User: The target is a bacterial HEPN domain-containing protein, possibly just one domain of it, and the binder is a nanobody.

Target sequence: MSFLTHCERGRSCMSDLDHARQMLAIARRDLKALGGMLDTDIFAYEIFGFHAQQAVEKTLKAWIAALGGSYGFTHDLGLLLDTLKNLGVDCSRFSDLPDLTIFAVHFRYDDAGDDCGFPEREEVLEKVAELVTHIEQILS

Starting binder: EVQLVESGGGVVQPGGSLRLSCVASRIGYILKVMAWYRQTPGNQRDWLATISRKGRTTYADSVKGRFTVSRDNAKNTVYLQMNSLRPEDTALYYCRDLIPDYWGQGTLVTVSS

Predicted structure:
Amino acid sequence: MSFLTHCERGRSCMSDLDHARQMLAIARRDLKALGGMLDTDIFAYEIFGFHAQQAVEKTLKAWIAALGGSYGFTHDLGLLLDTLKNLGVDCSRFSDLPDLTIFAVHFRYDDAGDDCGFPEREEVLEKVAELVTHIEQILS
Amino acid sequence: EVQLVESGGGVVQPGGSLRLSCVASRIGYILKVMAWYRQTPGNQRDWLATISRKGRTTYADSVKGRFTVSRDNAKNTVYLQMNSLRPEDTALYYCRDLIPDYWGQGTLVTVSS
């Protein structure tokens, strides 16, 4: 059975790694921004959540690219983690992150409310930092 | 601007223990999400362990069960307790604050008989 692998067979070239490193650098900027968005009186949770989702999305795409995989134009973090799992990596330590998808797909400023029903910002920040630095190690 | 400062490195026999410390050079700087790395000559820095501000820890498989990361927020200090040391643990050990991406200069650990 042929799976959807669109990269050249056996190819993991420097242009793919360069793209992955570039995406990771952008994700790190989102991570630093999250560190500045912990003040709940200044930043609505959905703004924090959007940037958290963006950092995770870019990082997972960087990971997929580094493995020679392909990804579509998607904000669905679960789909990206499934793609990584199909590429043979263990993503279980990051299984909570797909909950952030809602901030890129369903923006409803009436429903989000500050911190209501969502994890604490510092907890999210720490999980995003763990993911970014994990991929940083892989790409080093 | 901010320099992290590691200490506690030294020479130890196999099976021995060392405790490393990491502090910030600037008064008032609060350590955030902290990690320990190590590096041998000619190799990339390897991640060892991460500790959150609230004390949640994660470890690389290579050190799990032997190394323990901890923090004392009252002293604004992060520690790496290294037990059952092996010659392959010989390396320069770094602490890093992951959020603003600050690194220390490193402290040398040598494990030799």

Where do they meet?

Reply: The site is mostly helical. Numbering sequentially along each chain, without an antibody scheme, the target offers an acidic stretch including E122, E126, E130 and E136, the basic R28 and K32, and uncharged residues such as L125, A129 and T133. The nanobody starts out touching it through CDR2, CDR3 and framework residues 44 to 47. Every structure and binding verdict here is computed, not measured.

User: How does P100E rate as the first round's mutation?

Reply: Highly beneficial, by prediction, and it becomes the baseline. The CDR3 proline only grazes target K32, whereas glutamate lies against that lysine and forms a salt bridge. A negative charge near this basic residue probably helps.

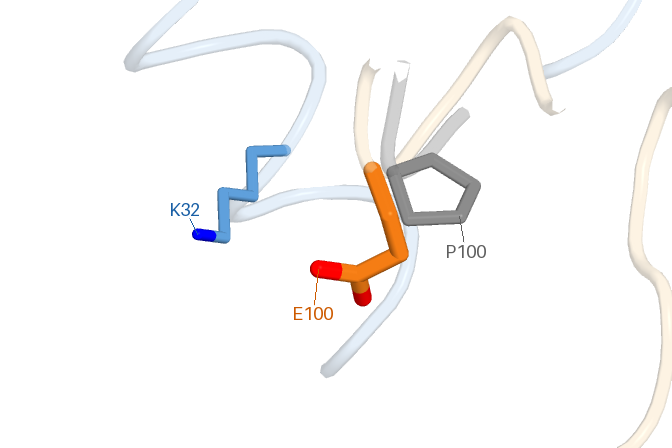
Binder mutation P100E beside target K32, with the old side chain gray, the new one orange and target residues blue. The close-ups each come from a single predicted structure, whose polar contacts are dashed; the discussion ignores those that don't recur across predictions.

User: What do S52P, I99E and D101G together do to the strength of the complex?

Reply: They are predicted to weaken it greatly, so the baseline stays. Beforehand, S52 in CDR2 touches target E126, while in CDR3, I99 rests on target L31 and L125 and D101 pairs with target R28. The variant cannot be placed reliably, so its contacts are unknown. Putting a charge among leucines could be costly, but no single mutation can be blamed.

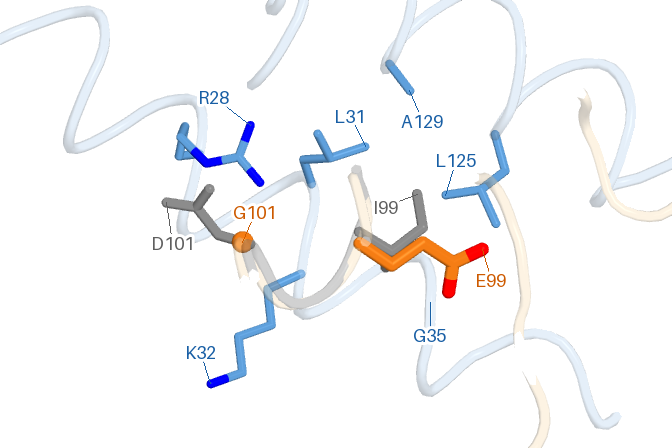
I99E and D101G laid onto the earlier pose, near target R28, L31 and L125.

User: Would D101E alone hurt the binder's grip?

Reply: Yes, it is expected to weaken binding and is dropped. Aspartate forms a salt bridge with target R28, which glutamate hardly touches. Binder R45 also loses a backbone hydrogen bond to target Q137, and binder R56 a salt bridge to target E126. With the charge unchanged, the extra length seems to be the problem.

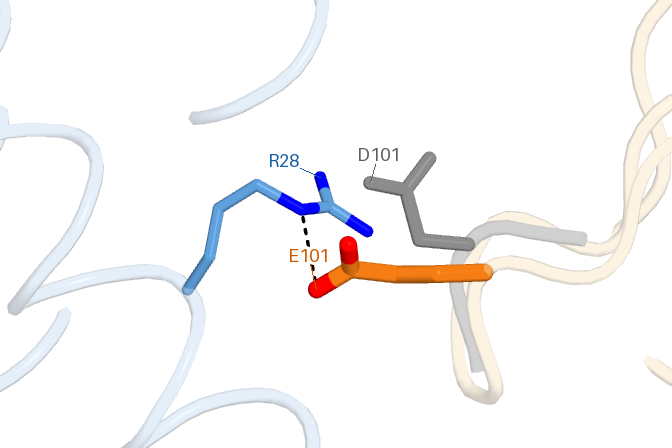
D101E beside target R28.

User: Does the S52T variant bind more tightly or more loosely than the baseline?

Reply: Neither: predicted binding is about the same, and serine stays. Both small hydroxyl side chains sit against target E126, so the added methyl group appears to be tolerated.

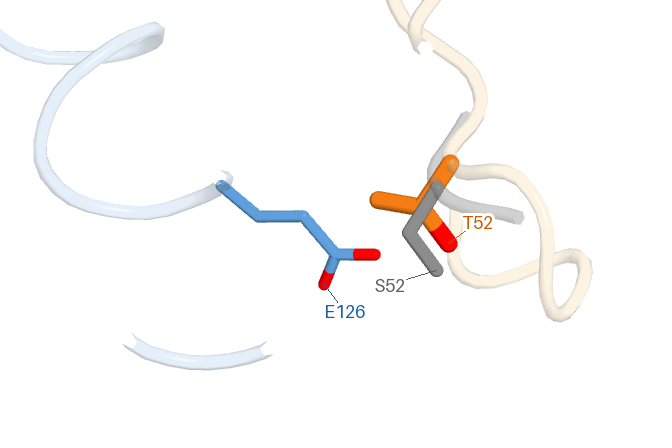
S52T beside target E126.

User: Does R96K favour or disfavour binding?

Reply: It disfavours binding in the prediction, so arginine stays. This CDR3 residue gives up its salt bridge with target E136 and touches T133, while remaining near the target's like-charged R28. Contacts elsewhere come and go. Lysine keeps the charge, but may lack the reach to pair with E136.

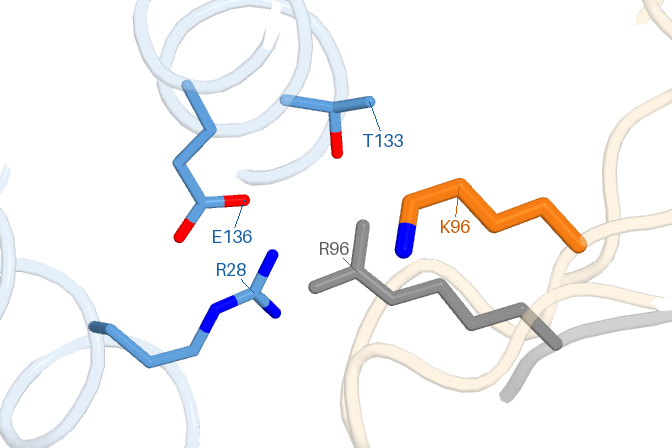
R96K among target R28, T133 and E136.

User: Is the L98A version a better binder than the baseline?

Reply: No, it is modelled as a poorer one and is set aside. The CDR3 backbone still hydrogen-bonds to target R28, but alanine loses leucine's contact with target A129 and T133, and binder D101 loses its salt bridge to R28. Leucine's nonpolar bulk probably helps seat the loop on the helix.

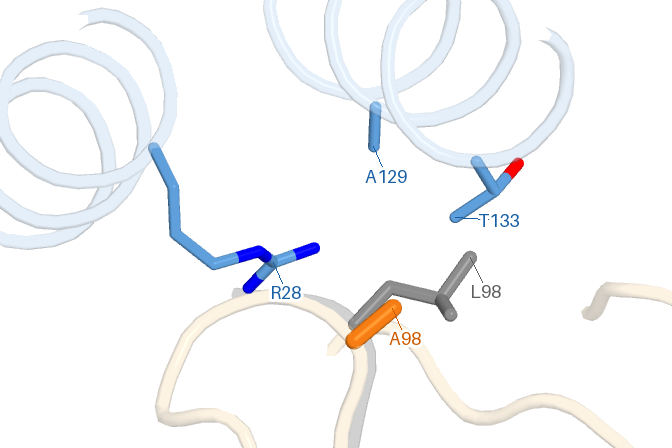
L98A near target R28, A129 and T133.

User: How would you rate R53E?

Reply: Harmful to predicted binding, so it is not kept. The CDR2 arginine forms a salt bridge with target E122, while glutamate merely brushes target E126, and binder R56 stops resting on E126. This acidic stretch probably repels another negative charge.

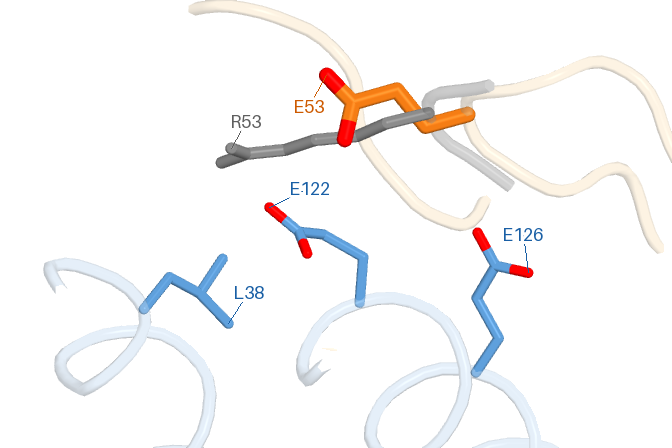
R53E near target L38, E122 and E126.

User: What does E100D do to the strength of the complex?

Reply: It strengthens the modelled complex and joins the baseline. The contacts do not explain why: aspartate scarcely reaches target K32, the salt bridge is gone, and binder R56 no longer leans on target E126. If negative charge helps at position 100, it apparently needs no direct pairing.

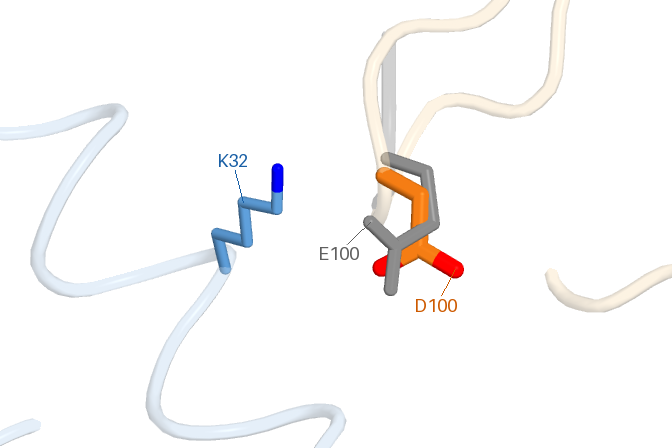
E100D beside target K32.

User: Would combining K32Y, V33A and S52T in the binder hurt its grip?

Reply: No, the predicted grip improves, and all three are carried forward. In CDR1, the binder's own K32 only skims target G35, whereas tyrosine spreads across target L38, E122 and E126. V33 hardly meets E126, but alanine settles against it and adds a backbone hydrogen bond. T52 touches target E130 as well as E126.

Elsewhere, binder R53 gains a backbone hydrogen bond to target E126, while binder D101 loses its salt bridge with target R28. A closer fit around E126 may explain the gain, though this round cannot separate the mutations.

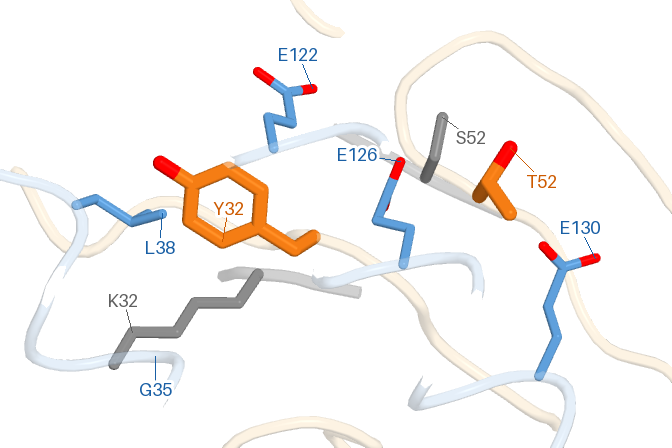
Binder K32Y and S52T near target G35, L38, E122, E126 and E130.

User: With L98S, is binding tighter or looser than in that baseline?

Reply: Much looser, by prediction, so leucine stays. Serine retains the backbone hydrogen bond to target R28 but loses contact with target T133. As with alanine, the backbone interaction seems insufficient without a larger nonpolar side chain.

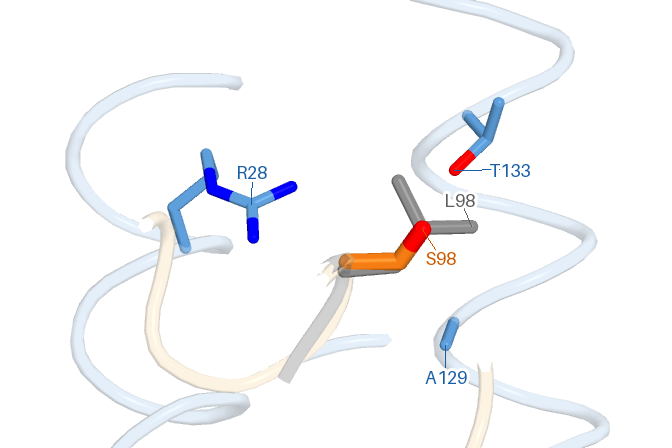
L98S near target R28, A129 and T133.

User: Does D101S work for or against binding?

Reply: Strongly against computed binding, and it is discarded. The baseline aspartate lies against target R28 even without a salt bridge, while serine makes only glancing contact. Binder T52 also loses touch with target E130, and new contacts from binder R53 and I99 do not compensate. Taken with D101E, this suggests that both charge and length matter.

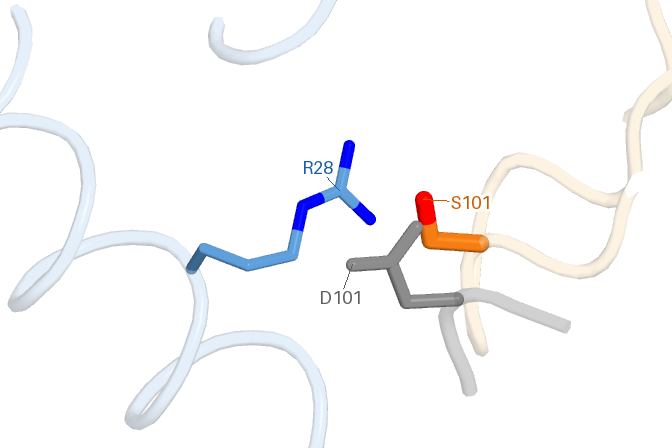
D101S beside target R28.

User: Does the reversion T52S make a better binder?

Reply: No, the two are predicted to be on par, and threonine stays. Serine has only faint contact with target E126 and E130, where threonine sits snugly, and binder R56 gains contact with target K127. The earlier triple mutation therefore probably owes its gain to K32Y, V33A or both.

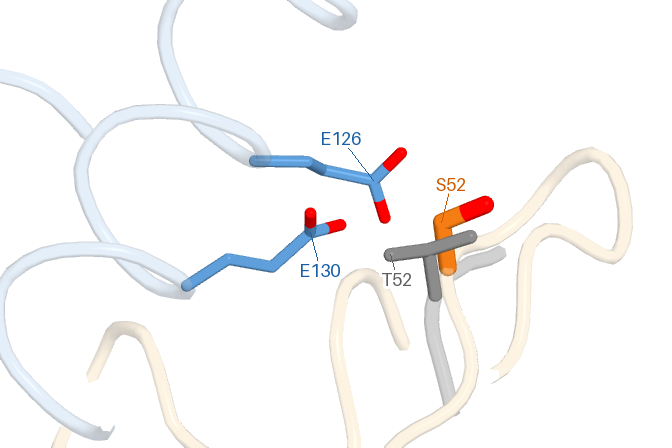
T52S beside target E126 and E130.

User: How does T52K rate?

Reply: Very harmful, according to the prediction, so the baseline holds. Lysine still touches target E126 and forms a salt bridge with E130, but binder R56 loses its own bridge to that glutamate. The new charge also sits near target K127. Competition and repulsion may outweigh the gains, which include a bridge from binder K54 to target E123.

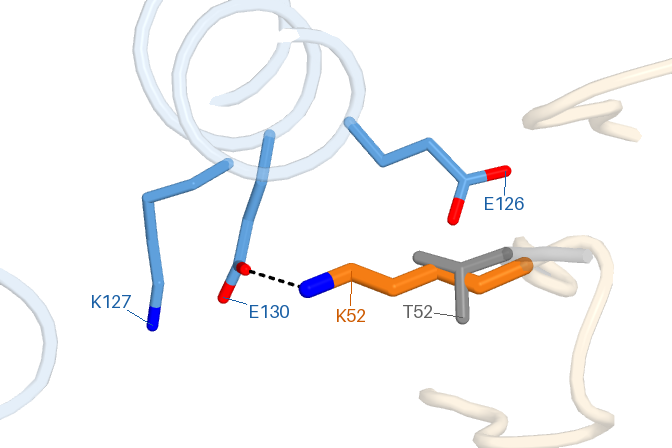
T52K among target E126, K127 and E130.

User: What does I99Y do to the complex?

Reply: It weakens predicted binding and is not adopted. Isoleucine rests on target L125. Tyrosine keeps that contact, extends to target L31, K32 and G35, and hydrogen-bonds with R28 and the backbones of K32 and G35. Among other shifts, binder W47 and T52 lose contact with target Q137 and E130, respectively. The contacts give no clear explanation, though the larger ring may disturb the fit elsewhere.

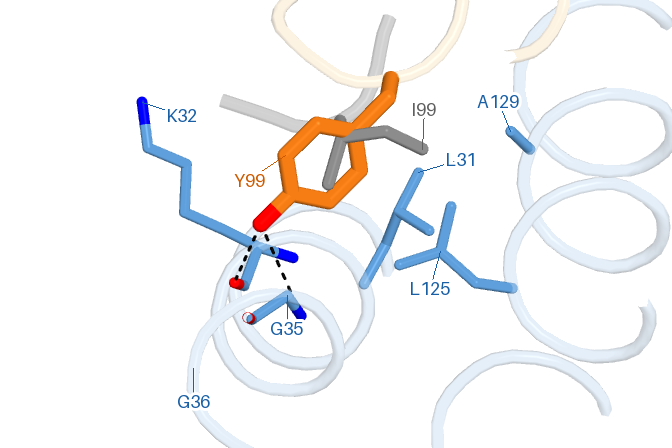
I99Y among target L31, K32, G35 and L125.

User: Would R53F, L98V and D100G together hurt the grip?

Reply: Yes, binding is expected to weaken sharply, and none is kept. Phenylalanine retains the backbone hydrogen bond to target E126 but loses the salt bridge with E122. Valine keeps the backbone bond to target R28 but loses T133. Glycine, like aspartate, hardly meets target K32. Binder D101 regains its bridge to R28, while binder A33 no longer nestles against E126. The lost charges and bulk could each contribute.

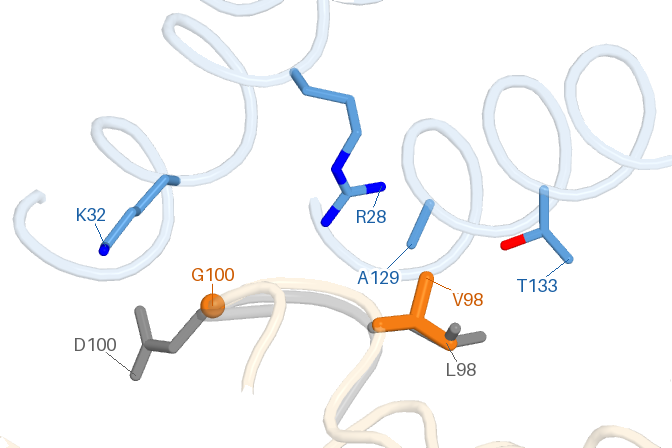
L98V and D100G near target R28, K32, A129 and T133.

User: Which design is best overall?

Reply: The one carrying K32Y, V33A, S52T and P100D, which is predicted to bind far better than the start, with a confidently modelled interface.

Final binder: EVQLVESGGGVVQPGGSLRLSCVASRIGYILYAMAWYRQTPGNQRDWLATITRKGRTTYADSVKGRFTVSRDNAKNTVYLQMNSLRPEDTALYYCRDLIDDYWGQGTLVTVSS

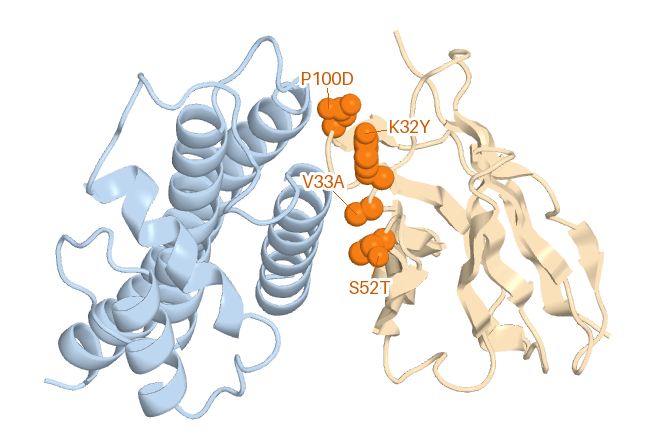
The whole final complex, with the target pale blue, the binder pale orange and side chains that differ from the start as orange spheres.

User: What does this target want from a binder?

Reply: The predictions favour arginines facing its acidic stretch: binder R53 at target E122 and binder R96 at target E136. Binder K54 and R56 also form salt bridges, though neither is varied. Near the target's basic K32 and R28, they favour aspartate at binder positions 100 and 101, ahead of the longer glutamate.

For shape, they favour binder L98 against target T133 and binder I99 against target L125. Around target E126, they favour the binder's aromatic Y32 and small A33, tested only together, with serine or threonine at 52.

They argue against lysine at binder position 52 or 96, an acid at 53, small side chains at 98, tyrosine at 99 and serine at 101. An added contact or salt bridge does not guarantee better predicted binding, so check what each mutation does to its neighbours.